# A nanobody against a Bryobacterales Hsp20/alpha crystallin family protein

Target, an Hsp20/alpha crystallin family protein from Bryobacterales: MQEKPKQLLVLFAAAPARQEVHWRPPVDVYRTPDGWLLKFELAGVRLEDISIHRQGGRVTVSGVRRDWVLEEGYHHHLMEIAYSRFERTVELPWDPGDVNIGVEYRDGILLIRLSEMRIRG

Starting nanobody, numbered sequentially: QVQLQESGGGLVQAGSSLRLACAATGSTSNILSMGWYRQAPGKQRGMVAIIYRNGNTNYADSVKGRFTISRDNAKNTVYLQMNSLKPEDTATYYCHALLVTVSGSFPDNNNYWGQGTQVTVSS

A model of the two together, with the target as the first chain:
């Protein structure tokens, strides 16, 4: 009989949950030749409900996913899709400083590209 | 693509107020956020205030309680009310807009910047 479940080390690094945050979007983070690419899965989130905030090497995506399916007369049988307030913060290994920022939202995927730029005065 | 035009900068005494304005023209329907950044000589450009599409705001700690960002949707204009100005607030203030691409191809950059307006606060 197994007395204790194994702990997942990834849980030690999880960001603190806010009491009002209902779900955390999945994210892929790529190190690219000239910077970073962040890919958030936000299926069903409307563009106007997305907020992006960057502070140094920390990028936060937040907002709300609205459930638009009519519920009058519906009985919940199996409910796995999370709705309402979301938030996900990605901490890069270092602050990339001044970067070009490209943002694309398509098919429920938010892409944030951070590209290093050369500044020579 | 958008164009950003700042106004309202100037030279003032410590303790005074100023109001900056930034008017956006062009393809404004894809703006996710607008805001103000500032840069003093020899320092890196830093965030001052951001207003998001849904009306939420974010401020640098150094300006909280003194500065207020607001938006007039009819004019596609954001304002920065700067109260209780200090010599440390002296900088070039830049309007910024972050756009999103929702179709077609690609952006090389979705950041747009105004030309900057000088704010100088003398003691």
């Amino acid at each position: 009989m197994q007395e204790k479940p194994k702990q997942l080390l990834v849980l030690f690094a999880a960001a603190p949950a806010r009491q009002e945050v209902h779900w955390r979007p999945p994210v892929d983070v790529y190190r690219t030749p000239d910077g970073w690419l962040l890919k958030f899965e936000l299926a069903g989130v409307r563009l106007e409900d997305i907020s992006i905030h960057r502070q140094g090497g920390r990028v936060t995506v937040s907002g709300v996913r609205r459930d638009w399916v009519l519920e009058e007369g519906y009985h919940h049988h199996l409910m796995e899709i999370a709705y309402s307030r979301f938030e996900r913060t990605v901490e890069l290994p270092w602050d990339p400083g001044d970067v070009n920022i490209g943002v694309e939202y398509r098919d429920g995927i938010l892409l944030i590209r951070l590209s290093e730029m050369r500044i020579r005065g | 693509q958008v164009q950003l035009q700042e106004s309202g900068g100037g030279l003032v005494q410590a303790g005074s107020s100023l109001r900056l304005a930034c008017a956006a023209t062009g393809s404004t329907s894809n703006i996710l956020s607008m805001g103000w950044y500032r840069q003093a000589p020899g320092k890196q450009r830093g965030m001052v205030a951001i207003i998001y599409r849904n009306g939420n705001t974010n401020y640098a700690d150094s300006v909280k309680g003194r500065f207020t960002i607001s938006r007039d949707n009819a004019k596609n204009t954001v304002y920065l009310q700067m109260n209780s100005l200090k010599p440390e607030d002296t900088a070039t203030y830049y309007c910024h807009a972050l756009l999103v691409t929702v179709s077609g191809s690609f952006p090389d950059n979705n950041n747009y910047w105004g030309q900057g307006t000088q704010v100088t606060v003398s003691s």

All structures and binding effects here are computational predictions, with no experimental measurement behind them.

## CDR3 and the CDR2 tyrosine

The first mutant changes binder proline 107 to serine, in CDR3, and predicted binding is essentially unchanged. Proline only grazes target Val103 and Arg113, and serine only grazes target Gly102, so there seems little to lose or gain. The starting design remains the template, the best design so far, on which each mutant is built and against which it is judged.

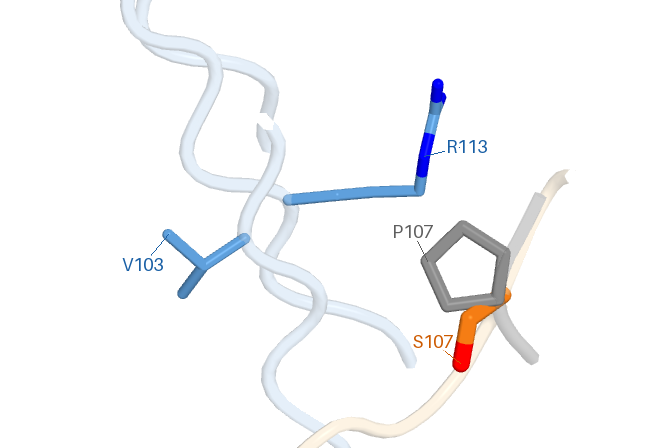
Proline 107 to serine beside target Val103 and Arg113, with the old side chain gray, the new one orange and target residues blue. Each close-up shows one of several predicted models, with close polar atoms joined by dashes; the discussion ignores those that don't recur across predictions.

Swapping CDR3 leucine 99 to isoleucine ranks worse. Leucine has only a marginal contact with target Val103, and the mutant cannot be placed reliably on the target. The contacts do not explain the loss, and leucine stays.

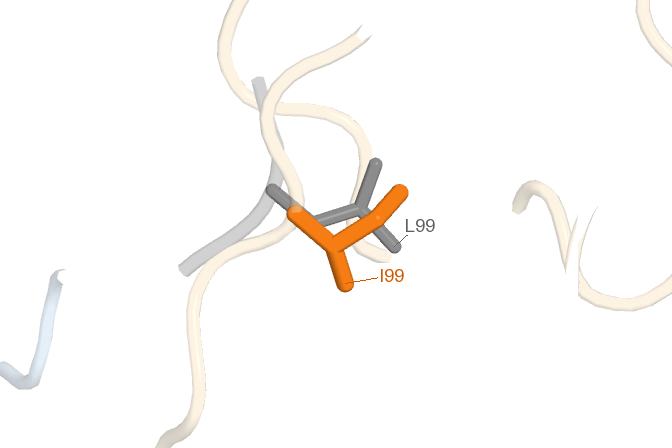
Leucine 99 to isoleucine, with no target residue near enough to draw.

With CDR2 tyrosine 52 changed to leucine, computed binding goes down. Tyrosine lies against target Ser51 and Ile52 and hydrogen-bonds to target His53. A leucine side chain cannot make that bond and has a different shape, but its complex is too uncertain to show whether either matters.

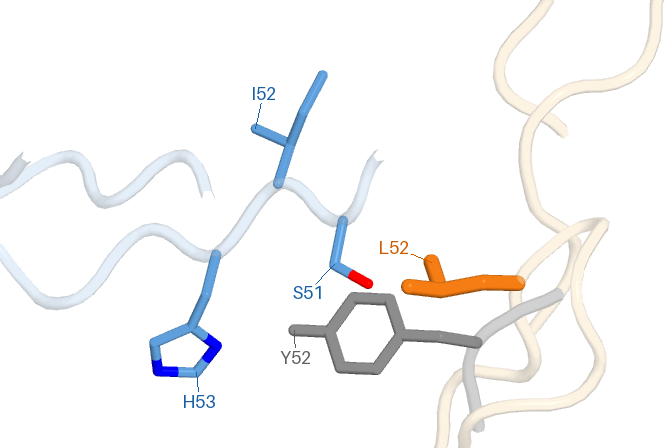
Tyrosine 52 to leucine, with target Ser51, Ile52 and His53.

Glycine 104 to leucine, in CDR3, comes out behind in the prediction. The glycine sits at the fringe of target Arg106, and the mutant yields no dependable binding geometry. The loop may need glycine's small size or backbone freedom here.

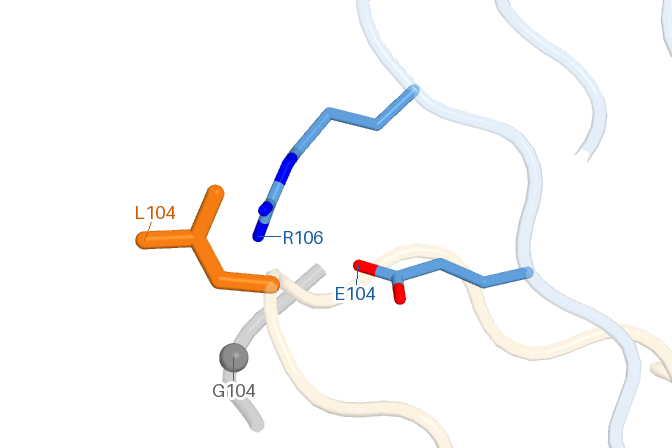
Glycine 104 to leucine, overlaid on the template's pose near target Glu104 and Arg106.

## The base and middle of CDR3

Changing binder asparagine 111 to glutamate improves predicted binding greatly, and this mutant becomes the template. Both side chains rest against target Ile101, while elsewhere binder Leu32 loses its packing against target Leu47. The swap adds a negative charge, but no salt bridge to it appears, so the contacts leave the gain unexplained.

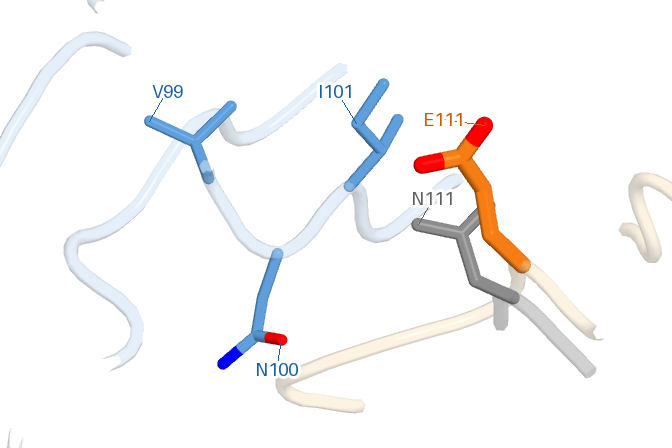
Asparagine 111 to glutamate, with target Val99, Asn100 and Ile101.

Binder proline 107 to aspartate is predicted to be tolerated, ranking about level with the template, and is not carried forward. Proline skims target Gly102 and Arg113, and aspartate skims only Gly102. As with serine, the side chain at this position seems to matter little.

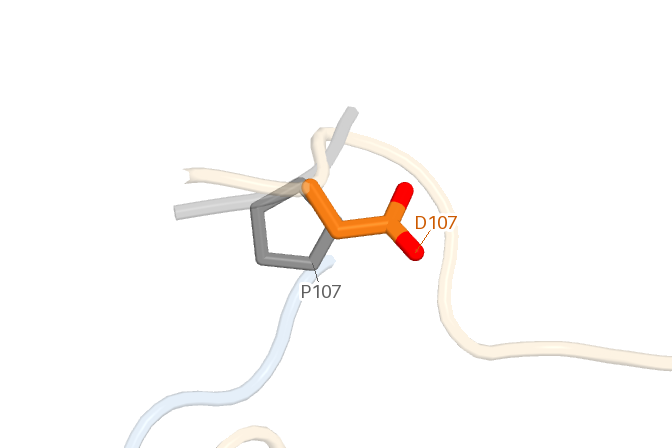
Proline 107 to aspartate, with no target residue within drawing range.

Computed binding goes up when binder valine 102 changes to threonine, giving a new template. Threonine keeps valine's light contacts with target Leu47, Tyr105 and Arg106 and adds one with target Glu104. Nearby, binder Gly104 gains a backbone hydrogen bond to that glutamate. A similarly shaped but more polar side chain may suit this lightly packed site and help the loop settle.

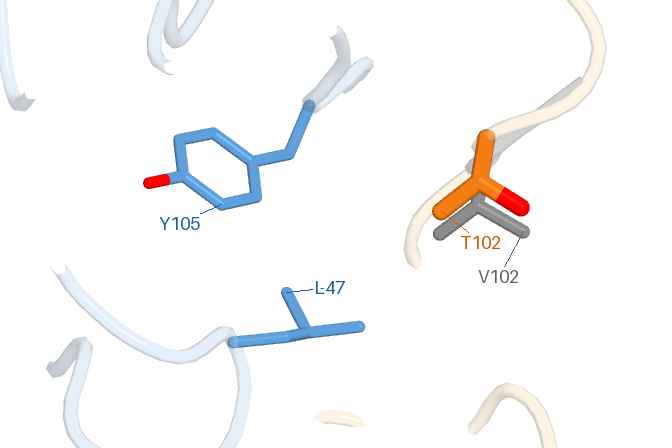
Valine 102 to threonine, with target Leu47 and Tyr105.

## The hydrophobic patch and the paired strand

CDR3 leucine 98 to valine ranks far worse. Leucine packs against target Ile52 and Val103, whereas valine only just reaches Val103. The shorter side chain probably leaves a gap between these two hydrophobic strand residues.

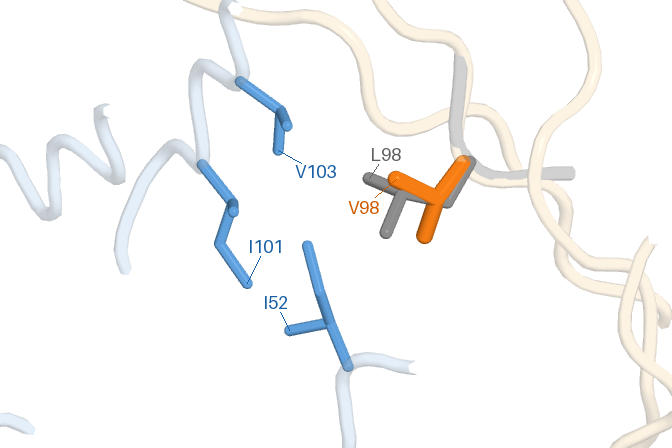
Leucine 98 to valine, with target Ile52, Ile101 and Val103.

Predicted binding is sharply reduced by swapping CDR3 threonine 101 to histidine. The backbone pairing with target Val103 and Tyr105 survives, histidine adds packing against target Glu104, and binder Asn109 gains a hydrogen bond to the target Ile101 backbone. However, binder Gly104 loses its bond to target Glu104, and binder Phe106 loses both its packing against target Leu37 and its backbone bond to target Arg113. The bulky ring appears to displace the neighboring stretch of loop.

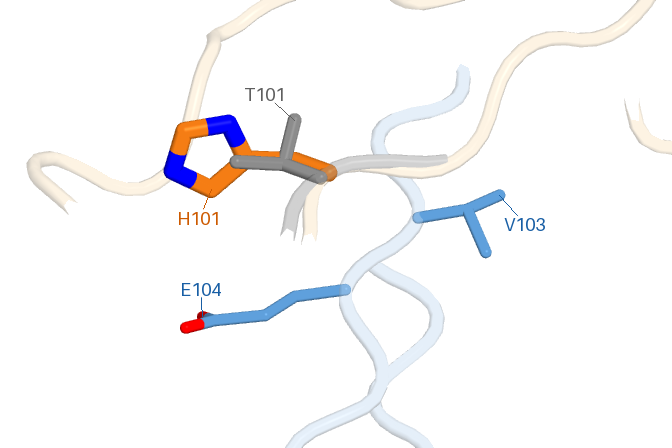
Threonine 101 to histidine, with target Val103 and Glu104.

Valine 100 to serine, also in CDR3, is predicted to be very damaging. Valine sits against target Leu47, Val103 and Glu104, and no trustworthy complex emerges for serine. A small hydroxyl side chain is presumably a poor cover for this largely nonpolar surface.

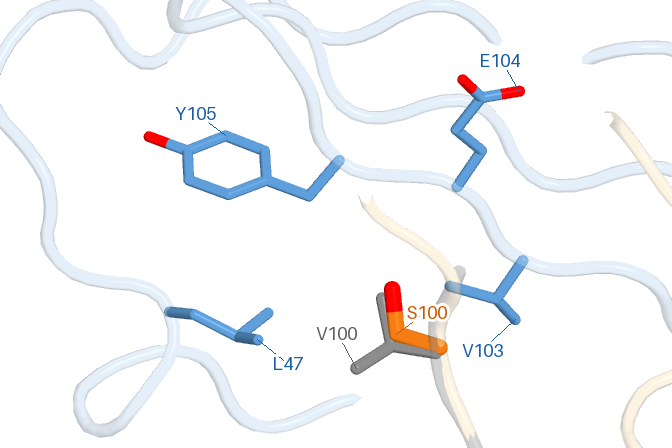
Valine 100 to serine, with target Leu47, Val103, Glu104 and Tyr105.

In CDR1, leucine 32 to proline comes out far behind in the prediction. Leucine's packing against target Ile52 gives way to a glancing contact with target Ile50, and binder Tyr52 loses its hydrogen bond to the target Ile52 backbone. Proline's short reach and constrained backbone could both contribute. None of these four swaps is kept.

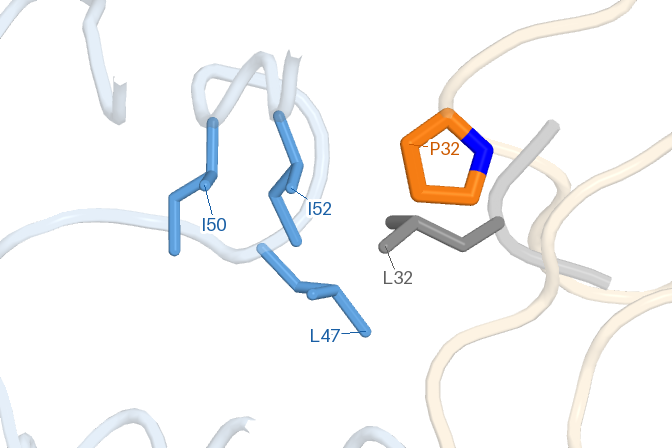
Leucine 32 to proline, with target Leu47, Ile50 and Ile52.

## CDR3 beside target Glu104 and Arg106

When binder glycine 104 changes to tyrosine, computed binding goes down steeply. Tyrosine packs against and hydrogen-bonds to target Arg106, and binder Asn109 gains its bond to target Ile101. Against that, glycine's backbone bond to target Glu104 disappears, as do the bonds from binder Tyr52 to target Ile52 and from binder Phe106 to target Arg113. The new contacts seem to come at the cost of the wider fit.

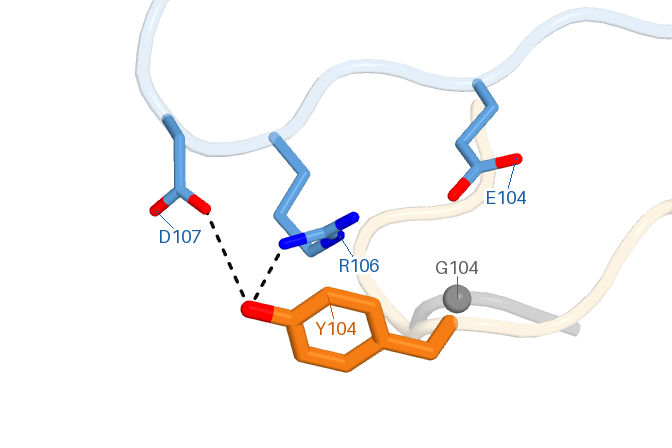
Glycine 104 to tyrosine, with target Glu104, Arg106 and Asp107.

Binder glycine 104 to glutamate ranks worse. The backbone bond to target Glu104 is replaced by faint contacts with that residue and target Arg106. Binder Asn109 again gains its bond, and binder Phe106 again loses its bond to target Arg113. Since aliphatic, aromatic and acidic replacements all fall behind, the likely problem is having a side chain here at all, and the template keeps glycine.

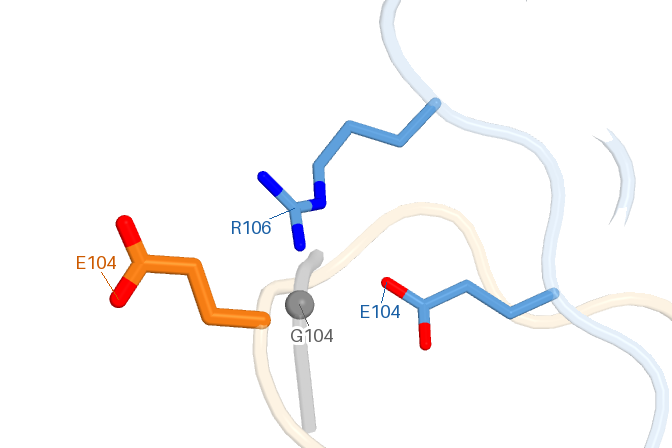
Binder glycine 104 to glutamate, with the target's Glu104 and Arg106.

## CDR2 together with CDR3

Predicted binding drops heavily with the swap of CDR2 tyrosine 52 to lysine. In the template, tyrosine packs against target Ser51 and Ile52 and bonds to the latter's backbone. Lysine offers only a hydrogen bond to target Ser51, and binder Leu98 loses its packing against target Val103. A flexible, charged side chain probably cannot supply the packing this site needs.

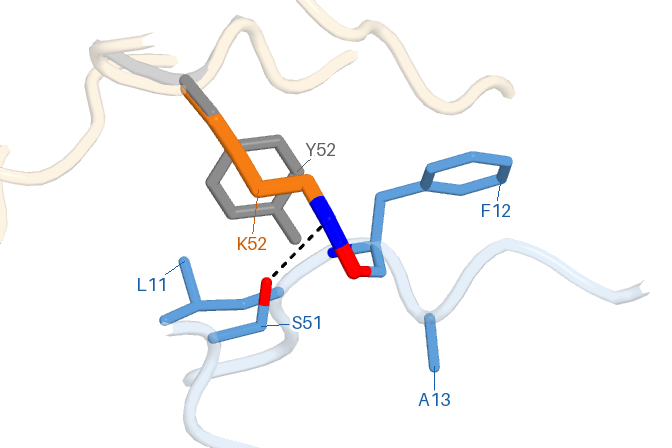
Tyrosine 52 to lysine, with the template overlaid on the mutant's pose and target Leu11, Phe12, Ala13 and Ser51 drawn.

A double mutant, arginine 53 to asparagine in CDR2 and phenylalanine 106 to tyrosine in CDR3, comes out behind in the prediction and is not kept. Arginine lies along target Leu47 and Glu48, while asparagine merely brushes Glu48. Phenylalanine nestles among target Leu37, Gly102, Val103, Glu104, Leu111 and Arg113, whereas tyrosine packs and hydrogen-bonds only with Arg113. Binder Leu32 also shifts from target Ile52 to Leu47, binder Tyr52 loses its hydrogen bond, and binder Asn109 gains one. The added hydroxyl may fit poorly in phenylalanine's pocket, but the two swaps cannot be judged separately.

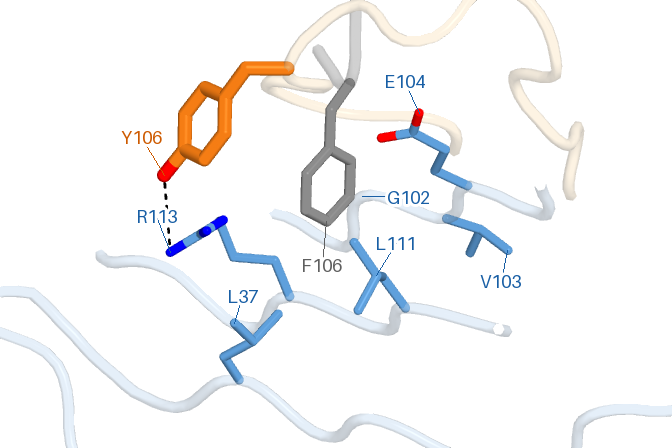
Phenylalanine 106 to tyrosine, with target Leu37, Gly102, Val103, Glu104, Leu111 and Arg113.

Another double mutant, tyrosine 52 to isoleucine in CDR2 and threonine 101 to serine in CDR3, is predicted to be advantageous and becomes the template. Isoleucine gives up tyrosine's hydrogen bond and packs against target Asp49, Ile50 and Ser51. Serine keeps the backbone pairing with target Val103 and Tyr105 and adds a hydrogen bond to target Glu104. Binder Leu32, Ile50 and Asn54 gain packing against target Leu47, His53 and Glu48, respectively. Neither swap can be credited alone, and the earlier leucine mutant shows that being aliphatic is not sufficient at position 52.

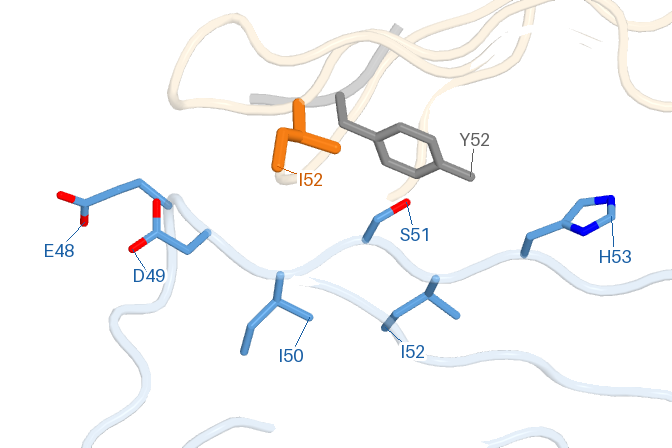
Tyrosine 52 to isoleucine, with the target segment from Glu48 to His53.

## The whole interface

The best design overall carries asparagine 111 to glutamate, valine 102 to threonine, tyrosine 52 to isoleucine and threonine 101 to serine. It ranks far better than the start, and its interface is predicted with confidence.

Final nanobody: QVQLQESGGGLVQAGSSLRLACAATGSTSNILSMGWYRQAPGKQRGMVAIIIRNGNTNYADSVKGRFTISRDNAKNTVYLQMNSLKPEDTATYYCHALLVSTSGSFPDNNEYWGQGTQVTVSS

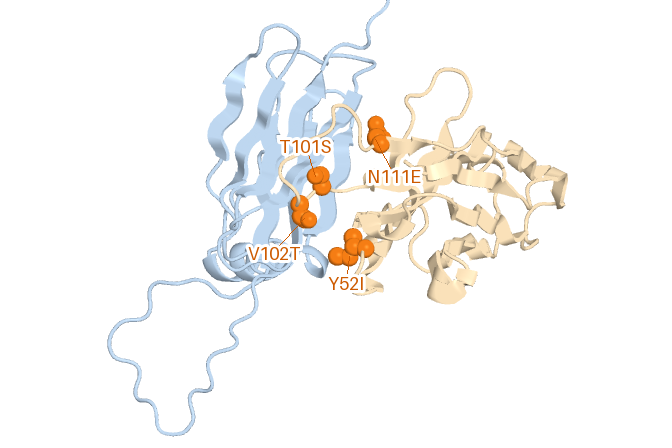
The final complex, with the target pale blue, the binder pale orange and side chains that differ from the start as orange spheres.

The predictions favor a binder whose CDR3 backbone pairs with the target strand from Ile101 to Tyr105, here through binder Ser101, Asp108 and Asn110. They also favor nonpolar side chains with enough reach to cover target Leu47, Ile52 and Val103, supplied by binder Leu32, Leu98 and Val100. Binder Phe106 and Arg53 are well packed and look worth keeping, although they are only tested together.

Elsewhere on the binder, the preferred residues are glutamate at 111, threonine at 102, glycine at 104 and leucine at 99, with Ile52 and Ser101 supported as a pair. Position 107 accepts serine or aspartate. The predictions argue against shorter or polar side chains over the hydrophobic patch, leucine or lysine at 52, and added bulk at 101 or 104, even where that bulk makes a new contact.